Side-chain swaps in a minibinder against a Virgisporangium flavoprotein domain

The target was a flavoprotein domain-containing protein from Virgisporangium aliadipatigenens, with this sequence: MGLEHLLFIGTGAPSIMELPMVLSHLRATYEVELAVCLTDSASRLVAPAAVAAVTARPVVPSQWAVAPEAGPLHVTWAKWADLVVVWPATLSFLARCAAGITNDVASAIAISTEAPVLVAPSISGTAVRRGPYRRVAATLAEDGFHFAGPVRGLAVSDLSESDGGCVPPLALIEHIQRMAAGEAGTR

The starting design was a 67-residue minibinder: MKKKNYSKEDRQILEKLLELYSDVHESFNSSSSDSSYEQQFVLLLLSSLFIAVAAYIYRRYRRRRRR

The predicted pose of the binder on its target:
């Protein structure tokens, strides 16, 4: 049995604009249910309505202020997911996960889920080579987070990676497939 | 992940669309990408096409399963 419930977390990096296409492909191709939580930054770059249309499910609200009587949203969705995929994952989001900062529902899900968490870093400029990112990545790896990328994108200007090397859709899907085949659920 | 049981032709269309998108995406990453408007426009058009074709194929799949 493969993964049945995929929860996507989208953060505010340019690759987010490709998320509806990725979701549409996954839903059409595989026997999976998709849910999406968008950070405030992500929702400014891709319309939540477009995401909801391709998943046939409302986007999970990322702000805490809504519907406390429904219980903690992060607990519900953390339990629902068989895999949590953060694509794209900004340095800000990764840093919050590494520090245990749950300022929104998205970060709370990623920190509290017992499901595997796959993050796809999208790190701009030279930040990917700097200590703050390296420490965050090392901390998350130690905490059991899985990484898809980052990858090297050739920038016009020298050594910087212009879009932060976020894995493209095909590579992301291949990584998800590998996790479904036997790497998901390791202790 | 378990794949839906499509006809061979429909499965190939879904796979080829993803491959085409990925090839274009890699082309933009491997070149000077200063012309972001043109690249964004191309990716938007491809994304819209992929969503429409995928929806069409999925709708046909659901209709076949009802017969």
């Amino acid at each position: 049995m493969g993964l049945e419930h995929l929860l996507f977390i989208g953060t505010g990096a340019p690759s987010i604009m490709e998320l509806p296409m990725v979701l549409s492909h996954l839903r059409a191709t595989y026997e999976v249910e998709l849910a999406v939580c968008l950070t405030d930054s992500a929702s400014r770059l891709v319309a939540p309505a477009a995401v909801a249309a391709v998943t046939a499910r409302p986007v999970v609200p990322s702000q805490w202020a809504v519907a406390p009587e429904a219980g903690p949203l992060h607990v519900t969705w953390a339990k629902w997911a068989d895999l949590v995929v953060v694509w794209p994952a900004t340095l800000s989001f990764l840093a919050r996960c590494a520090a245990g900062i749950t300022n929104d529902v998205a970060s709370a899900i990623a920190i509290s889920t017992e499901a595997p968490v796959l993050v796809a870093p999208s790190i701009s400029g030279t930040a990917v080579r700097r200590g703050p990112y390296r420490r965050v990545a090392a901390t998350l790896a130690e905490d059991g987070f899985h990484f898809a990328g980052p990858v090297r994108g050739l920038a016009v200007s020298d050594l910087s990676e212009s879009d932060g090397g976020c894995v493209p859709p095909l590579a992301l899907i291949e990584h998800i497939q590998r996790m479904a085949a036997g790497e998901a659920g390791t202790r | 992940m378990k794949k839906k049981n499509y006809s061979k032709e429909d499965r190939q269309i879904l796979e080829k669309l993803l491959e085409l998108y990925s090839d274009v995406h890699e082309s933009f990453n491997s070149s000077s990408s200063d012309s972001s408007y043109e690249q964004q426009f191309v990716l938007l058009l491809l994304s819209s096409l992929f969503i429409a074709v995928a929806a069409y194929i999925y709708r046909r799949y659901r209709r076949r399963r009802r017969r």

The site centered on a target helix bearing M17, E18, P20, M21, S24, H25, R27, A28 and T29. It extended to the following loop, with Y30, E31 and V32, and to a second helix bearing L170, I173, I176 and Q177. The binder laid its N-terminal loop along the target's loop and set its own two helices against the helical surface. Every structure and outcome here was computed, with nothing measured in the laboratory. Each variant carried one swap in the binder and was compared with the parent sequence, meaning the best design up to that point.

1. The swap of A to N at position 54, in the binder's second helix, gave what was predicted to be a better binder. Alanine had only grazed S24 and A28 of the target. Asparagine rested against S24 and formed a hydrogen bond with it. A short amide suits a serine hydroxyl, since both can donate and accept hydrogen bonds, and this pairing probably explained the gain. The variant became the parent sequence.

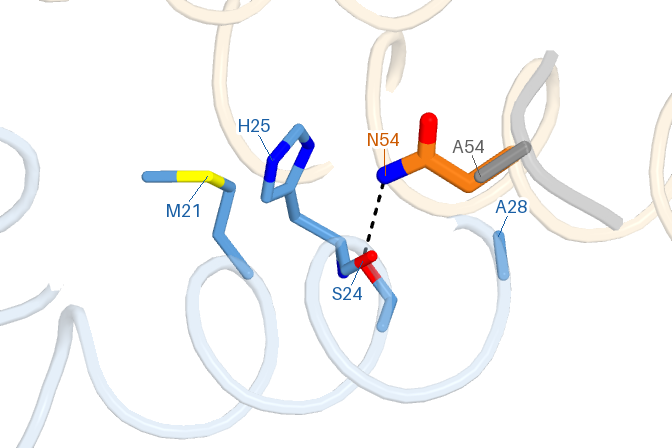
A to N at position 54 beside target M21, S24, H25 and A28, with the old side chain in gray, the new one in orange and the target's residues in blue. The close-ups each come from a single predicted structure, whose polar contacts are dashed; only those that persist from model to model count as bonds in the text.

2. With N to G at position 54, predicted affinity was far lower than that of the parent sequence. Glycine, having no side chain, lost both the hydrogen bond and the packing at target S24 and merely brushed A28. New contacts from binder M1 to target L26 and from binder I51 to target V54 did not compensate. Glycine also tends to destabilize helices, which may have added to the cost. N54 was retained.

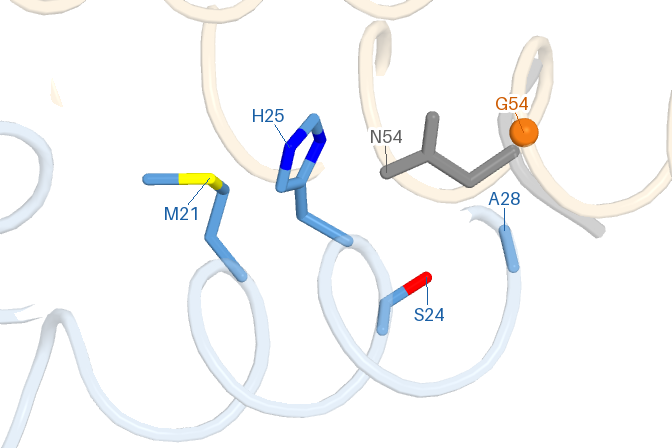
N to G at position 54, with target M21, S24, H25 and A28.

3. For the variant with F to V at position 50, also in the second helix, the computed strength of binding grew. In the parent sequence, phenylalanine made only glancing contact with target M21, whereas valine packed against it. Both residues are hydrophobic, so the difference probably lay in shape, with the compact branched group fitting the methionine better than the broad ring. V50 was carried forward alongside N54.

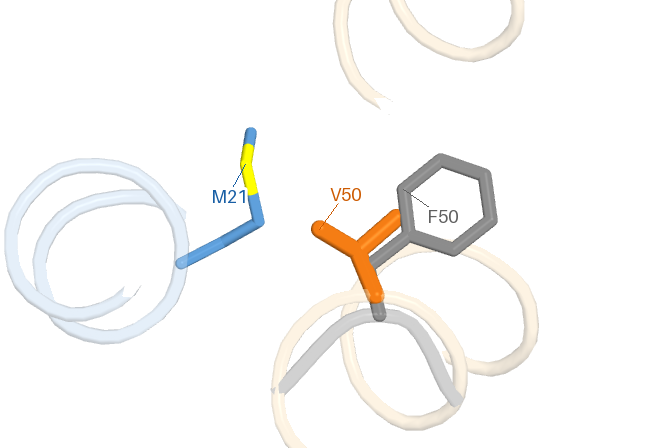
F to V at position 50, with target M21.

4. The model suggested that D to S at position 34 did not affect recognition of the target. Neither residue at this loop position held a steady contact, so the negative charge that was removed had no evident partner. Binder L18 lost its packing on target M21 without apparent cost. The parent sequence stayed as it was.

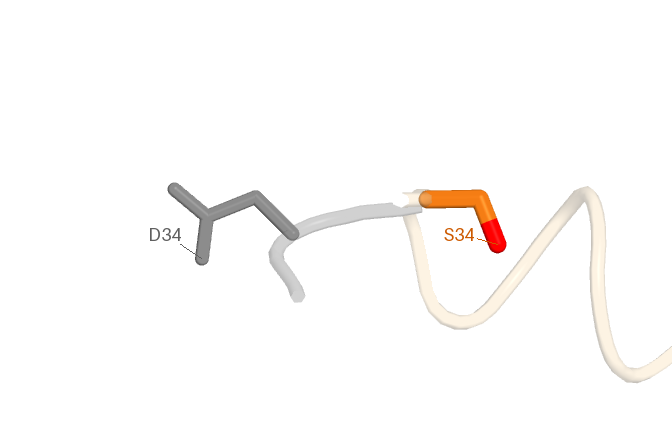
D to S at position 34, with the old binder superimposed on the new pose and no target residue near enough to draw.

5. After R to N at position 65, modelled binding moved neither up nor down. Arginine, near the end of the second helix, had formed a salt bridge with target E31, while the shorter, uncharged asparagine made no lasting contact. Salt bridges at the edge of an interface compete with water and often contribute little, as may have been the case here. The swap was not kept.

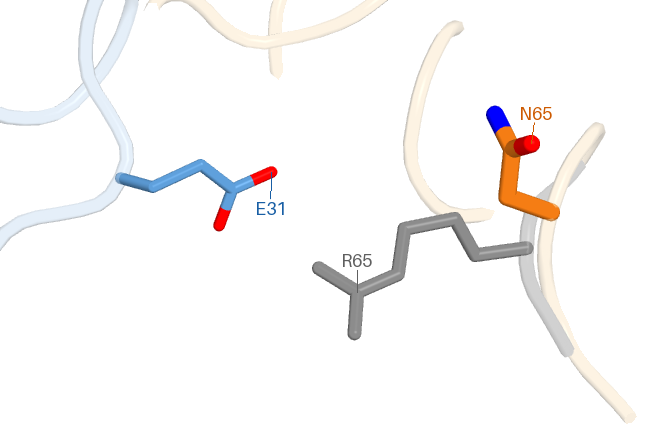
R to N at position 65, with target E31.

6. When the binder carried N to Y at position 54, its predicted affinity fell. Asparagine had touched target S24 and A28 and hydrogen-bonded to S24. Tyrosine packed against both of these and H25, but its hydrogen bond went to H25 instead. Broader contact was therefore not enough. Alanine, glycine and tyrosine all lacked the bond to S24 and all fared worse than asparagine, suggesting that this particular pairing mattered. N54 remained.

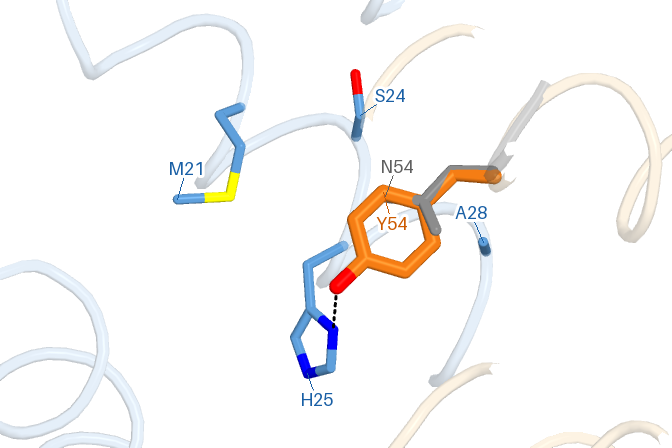
N to Y at position 54, with target M21, S24, H25 and A28.

7. The swap of L to I at position 14, in the first helix, was predicted to be a neutral change. Leucine had packed on target A28, while its isomer only skimmed H25, A28 and T29. Binder K3 gained contact with target T29, but binder N54 and Y58 lost their packing on target S24 and A28, respectively. A snug fit at position 14 seemed unnecessary, and the parent sequence was unchanged.

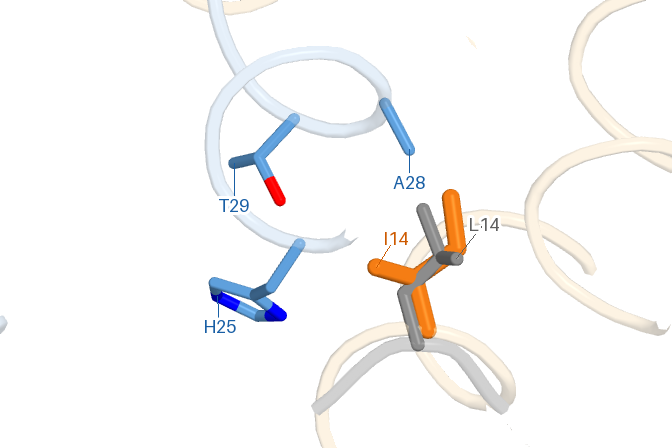
L to I at position 14, with target H25, A28 and T29.

8. With Y to N at position 58, in the second helix, computed affinity was similar to that of the parent sequence. Tyrosine had lain against target R27 and A28, and the smaller asparagine reached only A28. Binder K4 also lost its hydrogen bond to the backbone of target Y30. Aromatic rings often pack well against arginine, but this one appeared to contribute little. The variant was set aside.

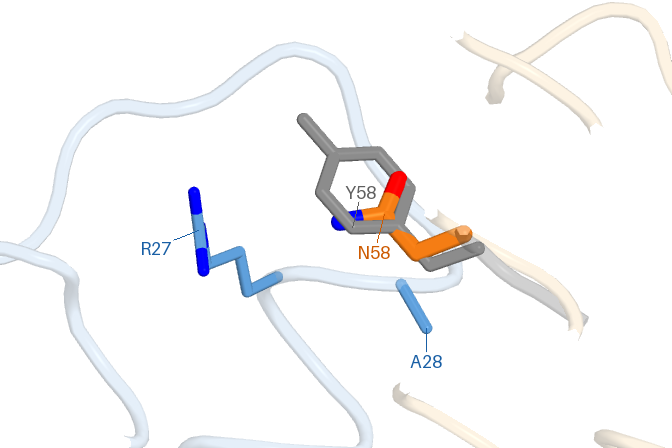
Y to N at position 58, with target R27 and A28.

9. For K to I at position 4, in the N-terminal loop, the predicted strength of binding persisted. Lysine had hydrogen-bonded to the backbone of target R27 and Y30, which the hydrocarbon side chain of isoleucine could not do. However, the main-chain hydrogen bond with target T29 survived, as did packing on T29, Y30 and E31. These shared features may have mattered more than the lysine's amino group. K4 stayed.

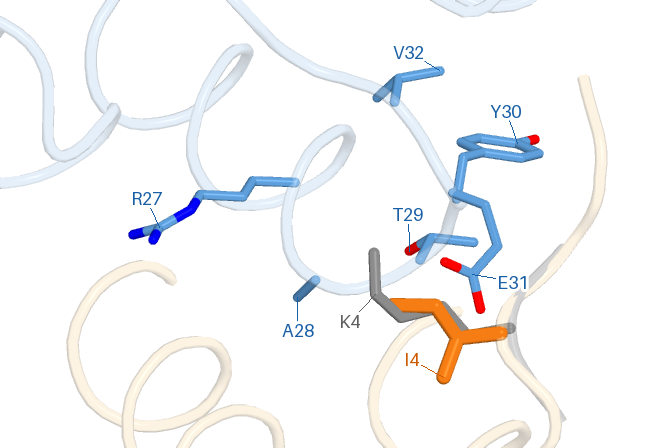
K to I at position 4, with target R27, A28, T29, Y30, E31 and V32.

10. According to the model, L to P at position 14 left recognition of the target about the same. Proline kept leucine's packing on target A28, and its backbone formed a hydrogen bond with target H25. Binder M1 and K3 gained contacts with target A180 and T29, while binder K4, N54 and Y58 lost packing on target Y30, S24 and A28, respectively. Proline usually disturbs a helix, and the contacts did not settle why it was tolerated. L14 was retained.

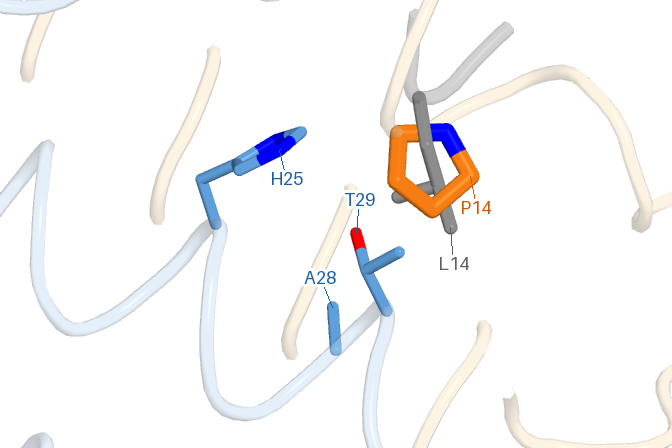
L to P at position 14, with target H25, A28 and T29.

11. Following Y to F at position 58, modelled binding stayed level with that of the parent sequence. The swap removed only the hydroxyl, and the ring still lay against target R27 and A28. Together with the asparagine variant, this suggested that neither hydroxyl nor ring was essential here. The swap was not adopted.

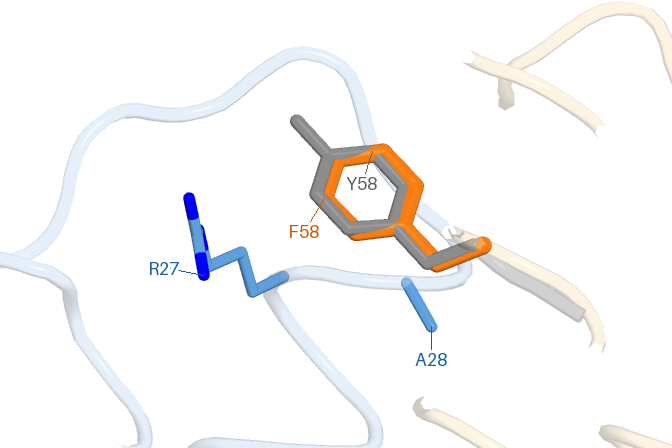
Y to F at position 58, with target R27 and A28.

12. Once the binder carried S to R at position 47, in the second helix, its predicted affinity rose. Serine had touched only target M21. Arginine packed along M17, E18 and M21 and hydrogen-bonded to the backbone of M17. Its long, flexible chain probably suited the methionines, and its positive charge may have been welcome near E18, although no salt bridge was seen. Elsewhere, binder N29 gained contact with target L154, and binder L18 lost contact with target I173. R47 joined V50 and N54 in the parent sequence.

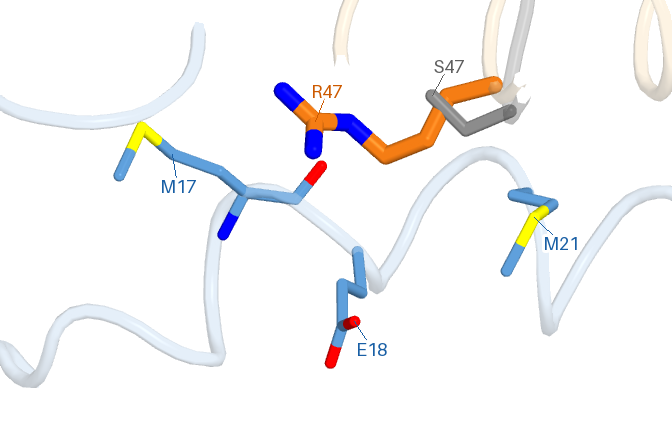
S to R at position 47, with target M17, E18 and M21.

13. The swap of R to W at position 47 gave what was predicted to be a much worse binder. Tryptophan also hydrogen-bonded to the backbone of target M17, so that bond alone could not explain the advantage of arginine. The rigid, uncharged ring packed on P20 and M21, giving up the packing on M17 and E18. Binder N54 gained contact with target A28, and binder N29 left target L154. Serine had also missed M17 and E18, so reach along these residues, perhaps aided by charge, seemed to be what counted. R47 was kept.

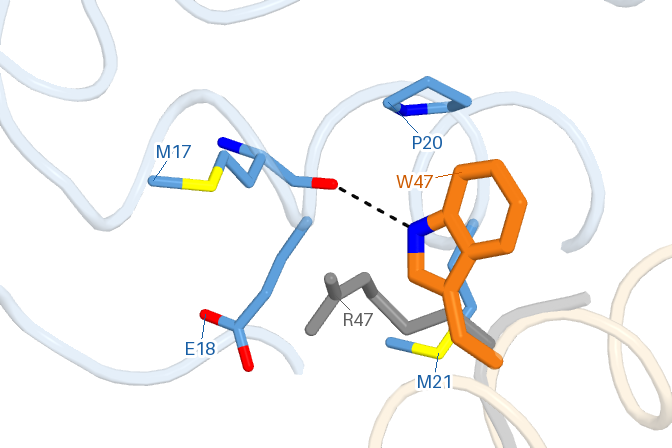
R to W at position 47, with target M17, E18, P20 and M21.

14. With L to T at position 18, in the first helix, computed affinity was far lower than that of the parent sequence. Leucine had spanned target M21, H25 and L170. Threonine kept the latter two and added a hydrogen bond to H25, but no longer reached M21, and binder N29 again left target L154. The M21 contact had also vanished harmlessly in variant 4, so its loss was probably not the whole cause. A smaller, more polar residue with a weaker preference for helices likely suited this largely hydrophobic patch poorly. L18 remained.

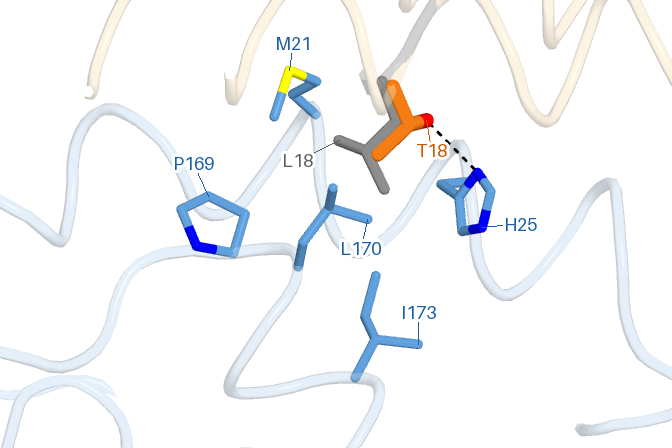
L to T at position 18, with target M21, H25, P169, L170 and I173.

15. For Q to E at position 12, the predicted strength of binding held. This first-helix position had no steady contact with the target, either as an amide or as an acid. Binder N29 lost its contact with target L154 here too, which suggested that this loss did not explain the large drops in variants 13 and 14. The parent sequence was unchanged.

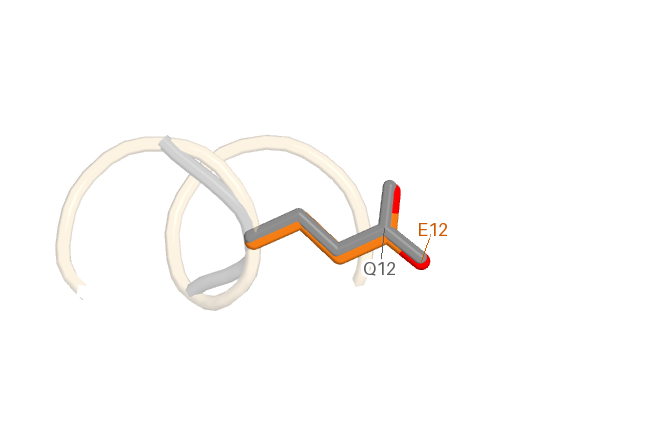
Q to E at position 12, with no target residue near enough to draw.

16. The model indicated that S to G at position 33 made little difference to recognition of the target. Neither residue, in the loop between the binder's helices, engaged the target steadily, and any flexibility added by glycine had no evident effect. The contact between binder N29 and target L154 again seemed dispensable. The swap was not carried forward.

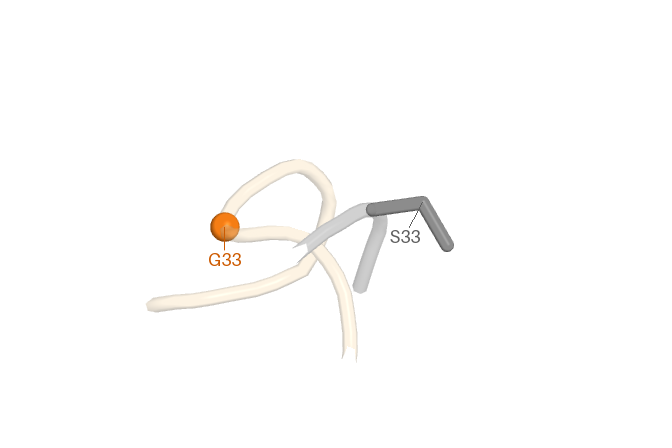
S to G at position 33, with the old binder superimposed on the new pose and no target residue near enough to draw.

17. After S to N at position 32, modelled binding showed no clear movement. One small polar residue replaced another in the same loop, and neither formed a stable contact with the target. The parent sequence was retained.

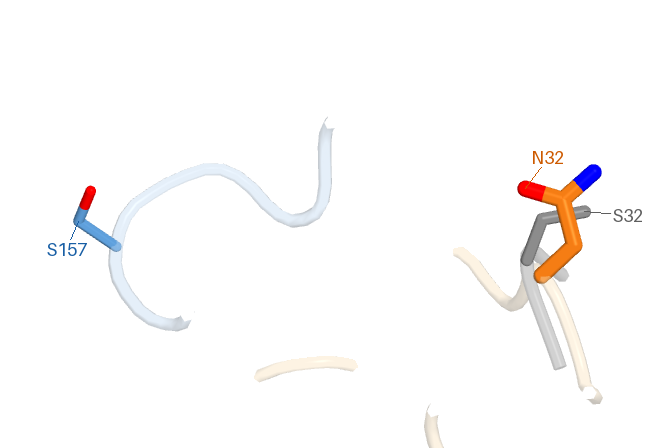
S to N at position 32, with target S157.

The best design overall combined A to N at position 54, F to V at position 50 and S to R at position 47. It was predicted to bind far better than the starting design, and its modelled interface was a confident one. Its sequence was: MKKKNYSKEDRQILEKLLELYSDVHESFNSSSSDSSYEQQFVLLLLRSLVIAVNAYIYRRYRRRRRR

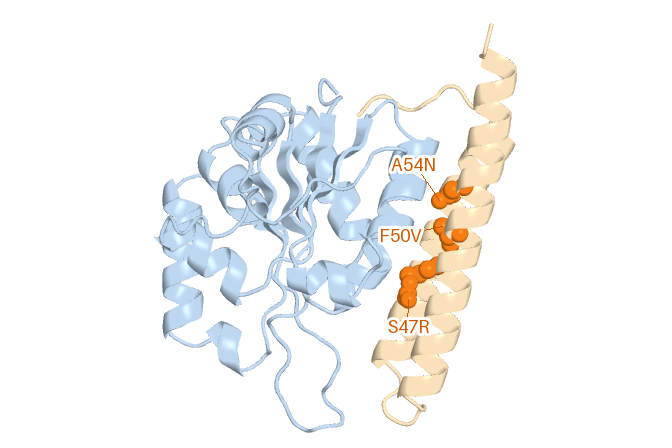
The whole final complex, with the target in pale blue, the binder in pale orange and the side chains that differ from the start as orange spheres.

The predictions favored a binder that fitted closely along the target helix from M17 to H25. On the binder's second helix, they favored a long, flexible, positive side chain at position 47 to follow target M17, E18 and M21, a compact hydrophobic one at 50 to meet target M21, and a short amide at 54 to hydrogen-bond with target S24. On the first helix, they favored hydrophobic leucine at 18, against target M21, H25 and L170.

Other contacts in the final model were never tested by a swap. Binder I51 packed on target P20, M21 and S24, binder Y21 and H25 hydrogen-bonded to target E18, and binder M1 lay among target residues including L26, Y30, V32 and I176. Binder R62 sat near the like-charged target R27, at an unknown cost. Positions 4, 12, 14, 32 to 34, 58 and 65 tolerated the swaps tried but gained nothing from them.

The predictions argued against large aromatic rings at positions 47, 50 and 54, glycine at 54 and threonine at 18. They also gave no reason to pursue hydrogen bonds to target H25, which never accompanied an improvement. Around target M21 and S24, they favored side chains matched to the surface in length, shape and polarity over those that simply added bulk.